Target, SpoIIAA-like from Ekhidna: MPIDQTTYKGKKIITVSYEDFQSKELMIESAKRLADYILSQPEDHIRVFMDLNEALGSREFMAASKAARLRVYAEKTTTSAAIGVTGMKKVLLKGYNAISKSKGVVPFDTKEQALEYLISDGEE

Starting minibinder, the first reference: GKKEKKIIKKIIKLLIKAAIIIDNETGTNKEIKALIKEISDLTKKVDIKELTKKAVKKLKKNGVSKSDTKQLIHVADNYEDFKDIFDQ

Modelled complex:
Amino acid sequence: MPIDQTTYKGKKIITVSYEDFQSKELMIESAKRLADYILSQPEDHIRVFMDLNEALGSREFMAASKAARLRVYAEKTTTSAAIGVTGMKKVLLKGYNAISKSKGVVPFDTKEQALEYLISDGEE
Amino acid sequence: GKKEKKIIKKIIKLLIKAAIIIDNETGTNKEIKALIKEISDLTKKVDIKELTKKAVKKLKKNGVSKSDTKQLIHVADNYEDFKDIFDQ
């Protein structure tokens, strides 16, 4: 799972991409790695862009991601946006957000739309 | 066998139907849940690796990506883990 930094219109964005994934253990580890990375940053508010085109949504990955987000939210605020949320992945993300009653990761059709949302810090 | 191949063909037809109603946003959660449950029951009778290989090829011809096809099959194969998502 690559985690990098980039700058969009003068604002820092953390970028994450996923591989087509075969192991529950590796997916759980990826959620922990992202949370640790976010918590290691000096800023109080972290902007996260996710490319989910190659990700596989599973119950275990979604649970690990929720736990990781709760750990991050104890110390920081985040705005999170994704691309590659199509078909059944979109159904899963919407349902998961409804159950957790959280805004969570917001899906977009294009990277540019996601980045504009991130630099607005989640303003609708 | 012949019976398994027939079941795989039936699953693929149902997968195409599910993908279309999901992608076009024309299916209700109740309709999607029912289709996934039907697929789930049939997947218990087949080799998931063989189903996935054939479904990826066939659904690609219907404009459905490899990733989306794999996600559909994963949800069907693990229906009990996901069924509450459809009740929203």

All structures and binding outcomes here are computed predictions, not laboratory measurements.

## Variant 1

Q: True or false: compared with the reference, the binder mutations D68E, F82L and I85A change predicted binding very little.

A: False; it deteriorates sharply. In the reference, binder D68 hydrogen-bonds to target T86, while binder F82 and I85 cover a largely hydrophobic patch including target M62, V91 and L92. The variant cannot be placed reliably on the target. Smaller side chains may leave that patch underfilled, though D68E could also contribute.

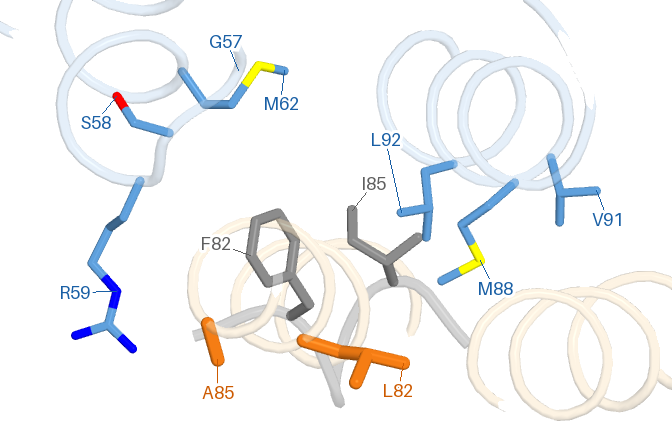
F82L and I85A, with old side chains gray, new ones orange, and target residues including M62, V91 and L92 blue. These views use one predicted model apiece and draw its polar contacts as dashes; some don't hold up in repeat predictions, and the text doesn't count them.

## Variant 2

Q: Does predicted binding get worse or better with I22V, K70G and D84S?

A: Much worse, most likely. Binder I22 lies against target G87 and M88, binder K70 forms a salt bridge with target D20, and binder D84 has no consistent partner. No dependable complex emerges after mutation. Valine shortens the reach toward the target, and glycine may destabilize the binder's helix 4.

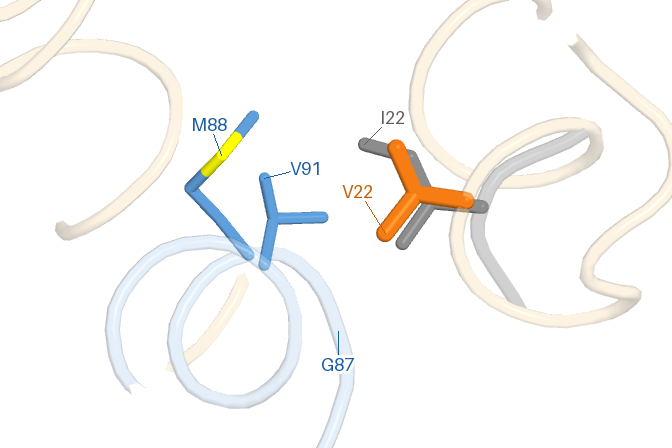
I22V beside target G87, M88 and V91.

## Variant 3

Q: Can I22M with D68Y be regarded as beneficial for engaging the target?

A: No, the pair is predicted to be highly detrimental, and its contacts are uncertain. The original residues meet the target's T86, G87 and M88, where a longer methionine and a bulky tyrosine may fit poorly.

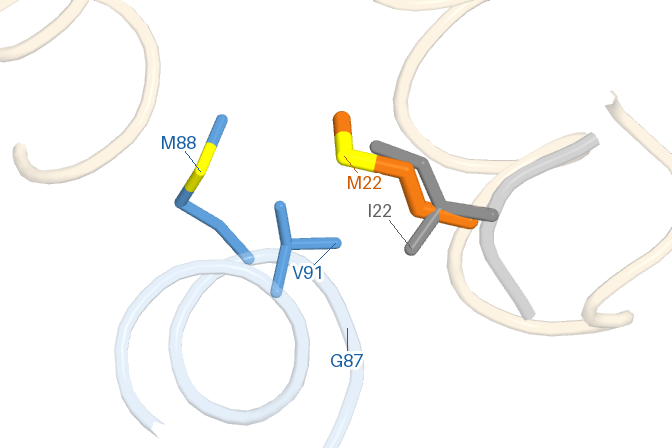
I22M beside target G87, M88 and V91.

## Variant 4

Q: Is the variant with E25G and K70G expected to bind more tightly than the reference?

A: No, less tightly. The salt bridges from binder E25 to target K90 and from binder K70 to target D20 disappear, although binder I22 gains contact with target V91. Neither glycine engages the target consistently. The cost could come from a more flexible helix 4, so neither bridge is shown to be essential.

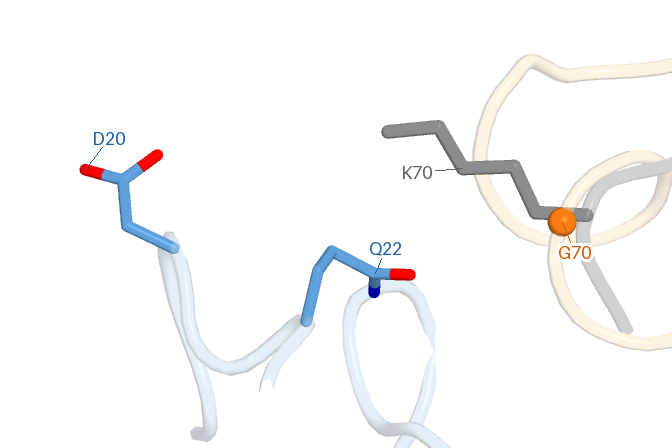
K70G with target D20 and Q22.

## Variant 5

Q: For V75L with Q88A, indicate the direction of any change in predicted binding.

A: Steeply downward. Binder V75 nestles against target M88 and L92, and the binder's terminal Q88 rests on target A98 and I99. The variant has no trustworthy placement. Leucine may crowd a snug site, while alanine may give up contact at the chain's end.

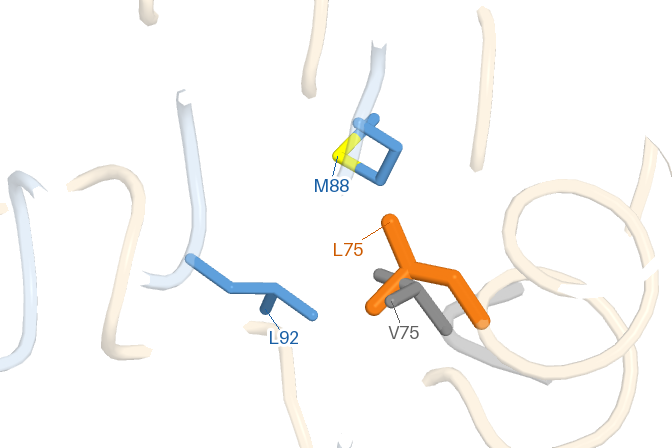
V75L with target M88 and L92.

## Variant 6

Q: True or false: Q71Y with H74Y changes modelled binding very little.

A: False; it deteriorates. Binder Y71 keeps glutamine's hydrogen bond to the backbone of target G57. Binder Y74 also bonds there, staying against target L56 but leaving S58. Nearby, binder S67 loses its hydrogen bonds to target N53 and K89, and binder K70 loses its salt bridge. The larger rings may be accommodated at their neighbours' expense.

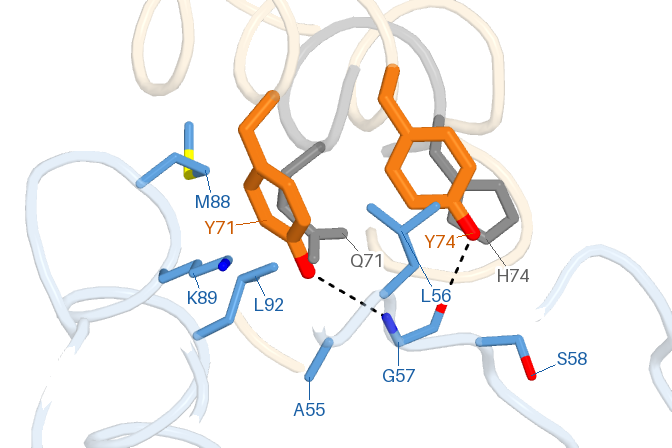
Q71Y and H74Y among target L56, G57, S58 and M88.

## Variant 7

Q: Can you tell whether binding gets worse or better with Q71R and Q88N?

A: Far worse, according to the prediction. Binder Q71 sits among target L56, G57, M88, K89 and L92. The new contacts are unresolved, but arginine would bring extra length and positive charge near target K89. The shorter binder N88 may also reach target A98 and I99 less well.

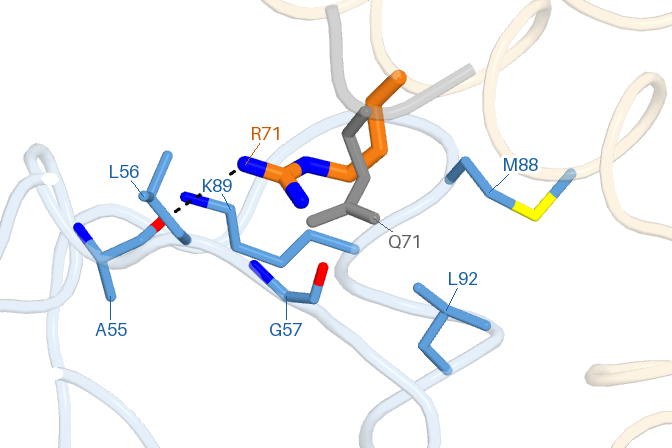
Q71R among target L56, G57, M88 and K89.

## Variant 8

Q: Can Q71R with D81G be considered beneficial for target engagement?

A: No, it is modelled as strongly detrimental, with no convincing bound arrangement. Besides replacing the enclosed glutamine, it removes binder D81's salt bridge to target R59 and puts glycine in a helix. Arginine is a suspect shared with variant 7, but neither variant isolates it.

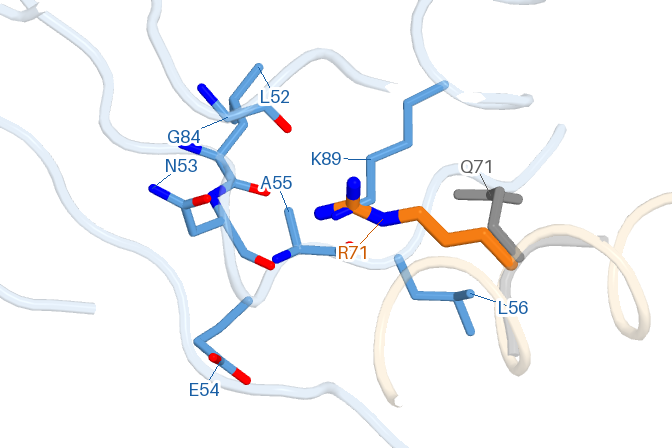
Q71R, overlaid on the reference pose, near target N53, L56 and K89.

## Variant 9

Q: Does the variant with H74F and V75F bind more tightly than the reference in the prediction?

A: No, far less tightly. Binder H74 lies along target L56 and S58, and binder V75 against target M88 and L92. Where the phenylalanines would sit is uncertain. Hydrophobicity alone seems insufficient, and a ring may be too large for the valine's space.

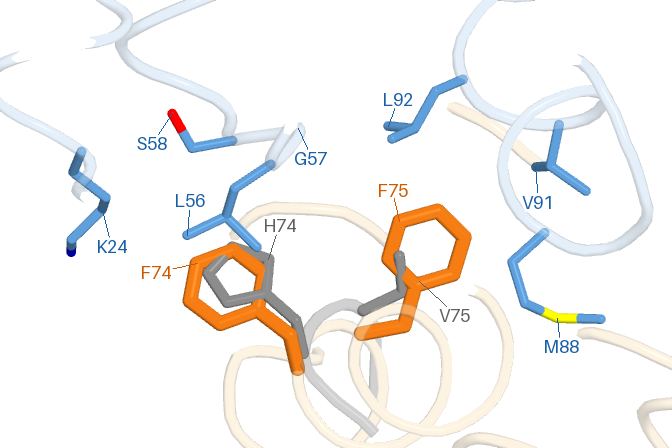
H74F and V75F with target L56, S58, M88 and L92.

## Variant 10

Q: For D23N with S67F, in which direction, if any, does predicted binding move?

A: Upward: it improves, and this variant becomes the reference. Binder S67's hydrogen bonds to target K89 and the N53 backbone give way to a ring resting against target Q22 and E54. Binder position 23 only grazes target G87 before and after, so the ring's coverage of these loop residues is the likelier cause, though not isolated. The gain comes despite binder K70 and D81 losing their salt bridges; D81 acquires a backbone hydrogen bond with target R59.

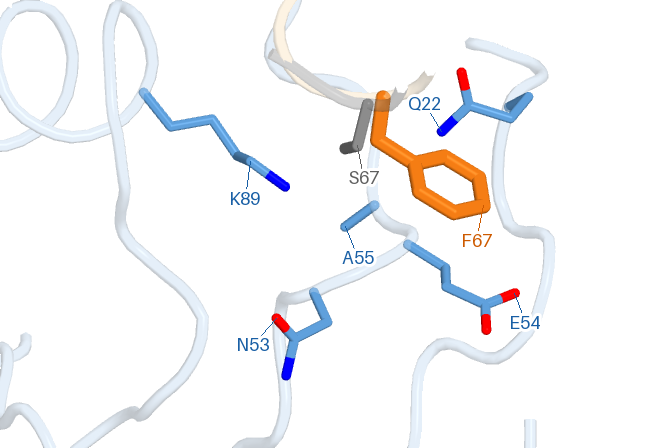
S67F with target Q22, N53, E54 and K89.

## Variant 11

Q: True or false: compared with the new reference, I20K with A34E changes predicted binding very little.

A: False; it deteriorates. Neither binder position touches the target consistently, before or after, although binder F67 loses contact with target Q22. Direct contacts at the mutated sites do not explain the result.

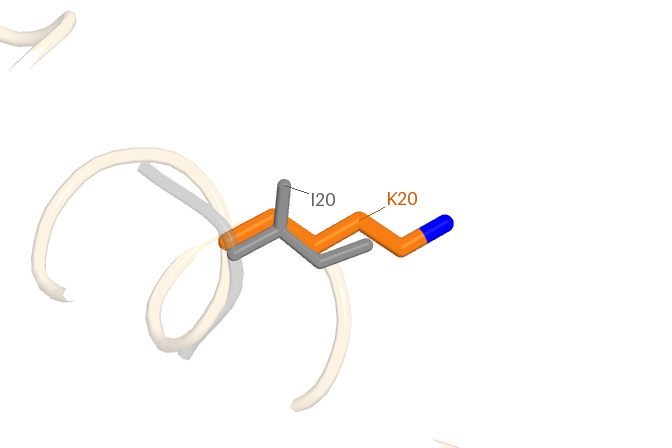
I20K, with no target residue close enough to draw.

## Variant 12

Q: Is binding expected to get worse or better with F67L and V75Q?

A: Much worse, most likely, and the bound geometry becomes unclear. The mutations remove the ring beside target Q22 and E54 and introduce a polar amide where valine meets target M88 and L92. Burying an amide without a hydrogen-bond partner is usually costly, but either change could be responsible.

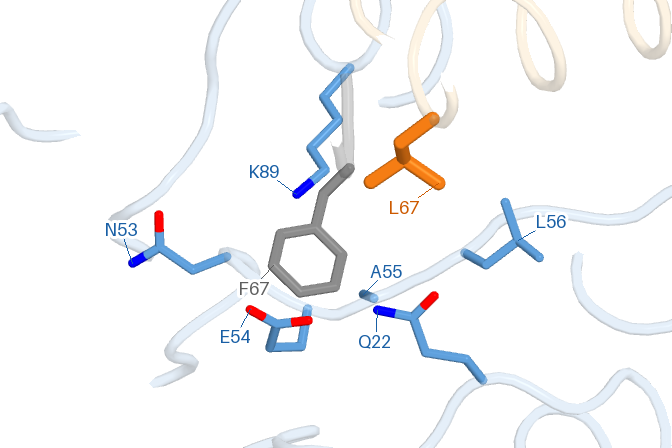
F67L near target Q22, N53 and E54.

## Variant 13

Q: Can D81Q, I85V and F86W together be regarded as beneficial?

A: No, they are predicted to be very detrimental. In the reference, binder D81 meets target R59, binder I85 meets target V91, L92 and G95, and binder F86 meets target M88 and V91. The variant's contacts cannot be assigned. Shrinking one hydrophobic side chain while enlarging its neighbour may spoil the fit along this target helix.

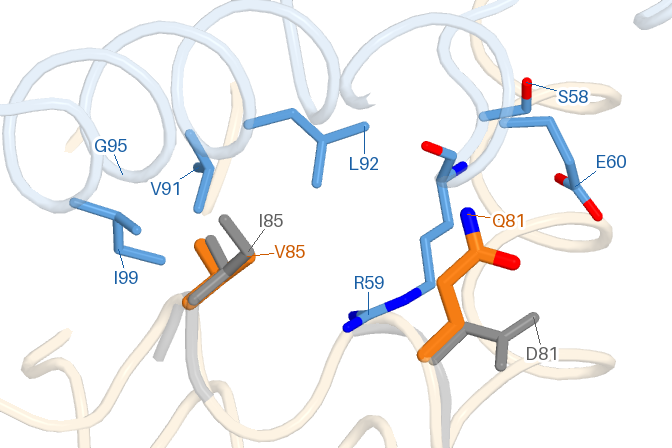
I85V and D81Q, overlaid on the reference pose, near target R59, V91, L92 and G95.

## Variant 14

Q: Is the variant with E25G, G27A and F82Y predicted to bind more tightly than the reference?

A: Yes, more tightly, and it becomes the reference. Binder Y82 keeps phenylalanine's contacts with target S58 and L92, adds contact with target R59 and hydrogen-bonds to its backbone. Tyrosine plausibly suits this border between hydrophobic and polar surface, although the binder's loop mutations may contribute indirectly. Neither loop position now has a lasting target contact, and the salt bridge to target K90 is gone. Elsewhere, binder F67 reaches target D20 and binder D84 reaches target I99, while binder D68 loses its hydrogen bond.

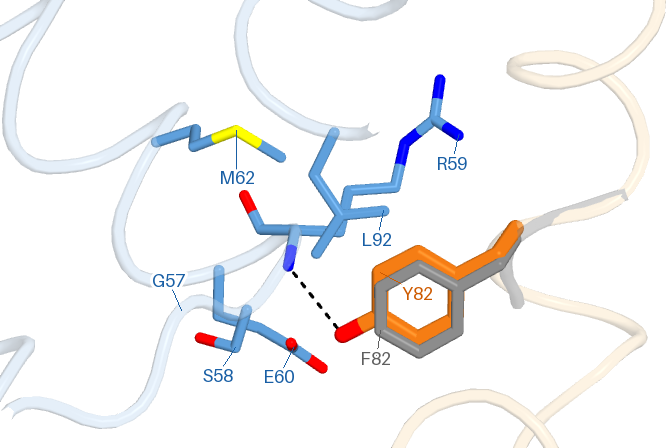
F82Y with target S58, R59 and L92.

## Variant 15

Q: For I22V, Q71G and Q88L, indicate the direction of any change in computed binding.

A: Downward, by a wide margin, leaving no reliable interface to inspect. Glycine removes the binder side chain that bonds to the backbone of target G57. The other mutations alter residues facing target G87 and M88, and target G95, A98 and I99, so the damage may be shared.

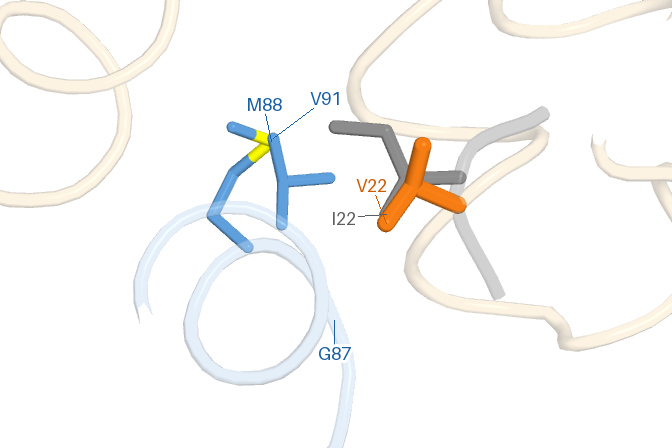
I22V near target G87, M88 and V91.

## Variant 16

Q: True or false: N23D with F67N leaves predicted binding nearly unchanged.

A: False; it deteriorates greatly. Binder N67 hydrogen-bonds to target K89 and the A55 backbone, replacing the ring's contacts with target D20, Q22 and E54. Binder position 23 stays marginal, brushing target K90 instead of G87, and binder I22 loses target M88. As in variant 10, aromatic coverage appears more valuable here than hydrogen bonding, though both positions again change together.

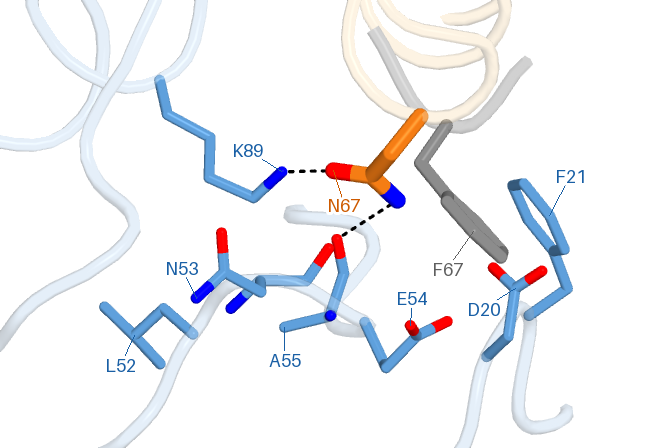
F67N with target D20, E54, A55 and K89.

## Variant 17

Q: Can you tell whether modelled binding gets worse or better with I36W, D68Y and Q71W?

A: Far worse, most likely. Binder I36 and Q71 both contact target M88, while binder D68 only skims target T86. The variant yields no credible bound structure, perhaps because the large rings overcrowd the methionine's surroundings.

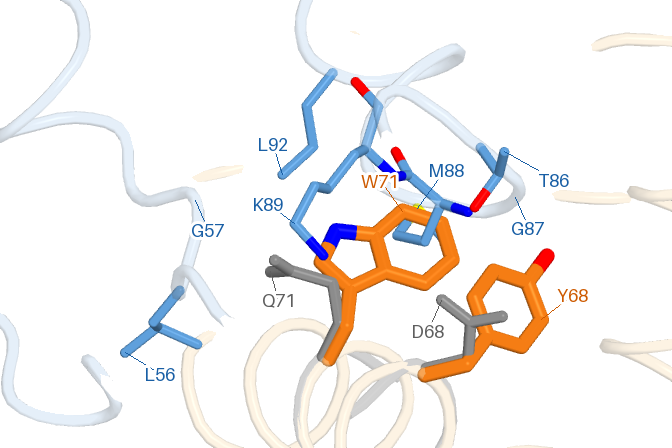
Q71W and D68Y, overlaid on the reference pose, near target G57, T86, M88 and K89.

## What the predictions favor

The best design is variant 14, which carries D23N, E25G, G27A, S67F and F82Y. Its interface is confidently modelled, and its predicted binding is far better than the starting design's.

Final binder: GKKEKKIIKKIIKLLIKAAIIINNGTATNKEIKALIKEISDLTKKVDIKELTKKAVKKLKKNGVSKFDTKQLIHVADNYEDYKDIFDQ

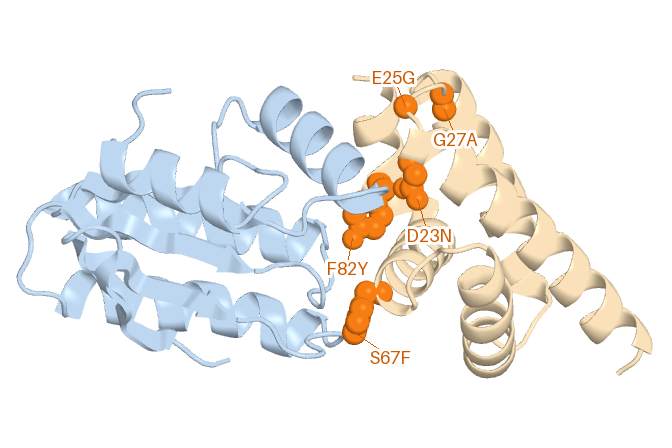
The final complex, with the target pale blue, the binder pale orange and side chains that differ from the start as orange spheres.

Because every variant combines mutations, preferences at single positions are inferences. The predictions favor a closely fitted hydrophobic surface over target M88, V91 and L92, supplied by binder I22 and I36 and, on helix 4, L72, V75, I85 and F86. Beside it, they favor polar groups that reach the target's backbone: binder Q71 for target G57, and binder Y82 for target R59. Toward the edges, they favor an aromatic ring at binder position 67, against target D20, Q22 and E54, with binder H74 retained on target L56 and binder Q88 on target G95, A98 and I99.

The starting salt bridges appear dispensable, while shape seems less forgiving. The predictions argue against enlarging or trimming the hydrophobic core residues, putting bulk or polarity at binder position 75, replacing binder Q71 with arginine, glycine or a large ring, and exchanging binder F67 for a small polar residue.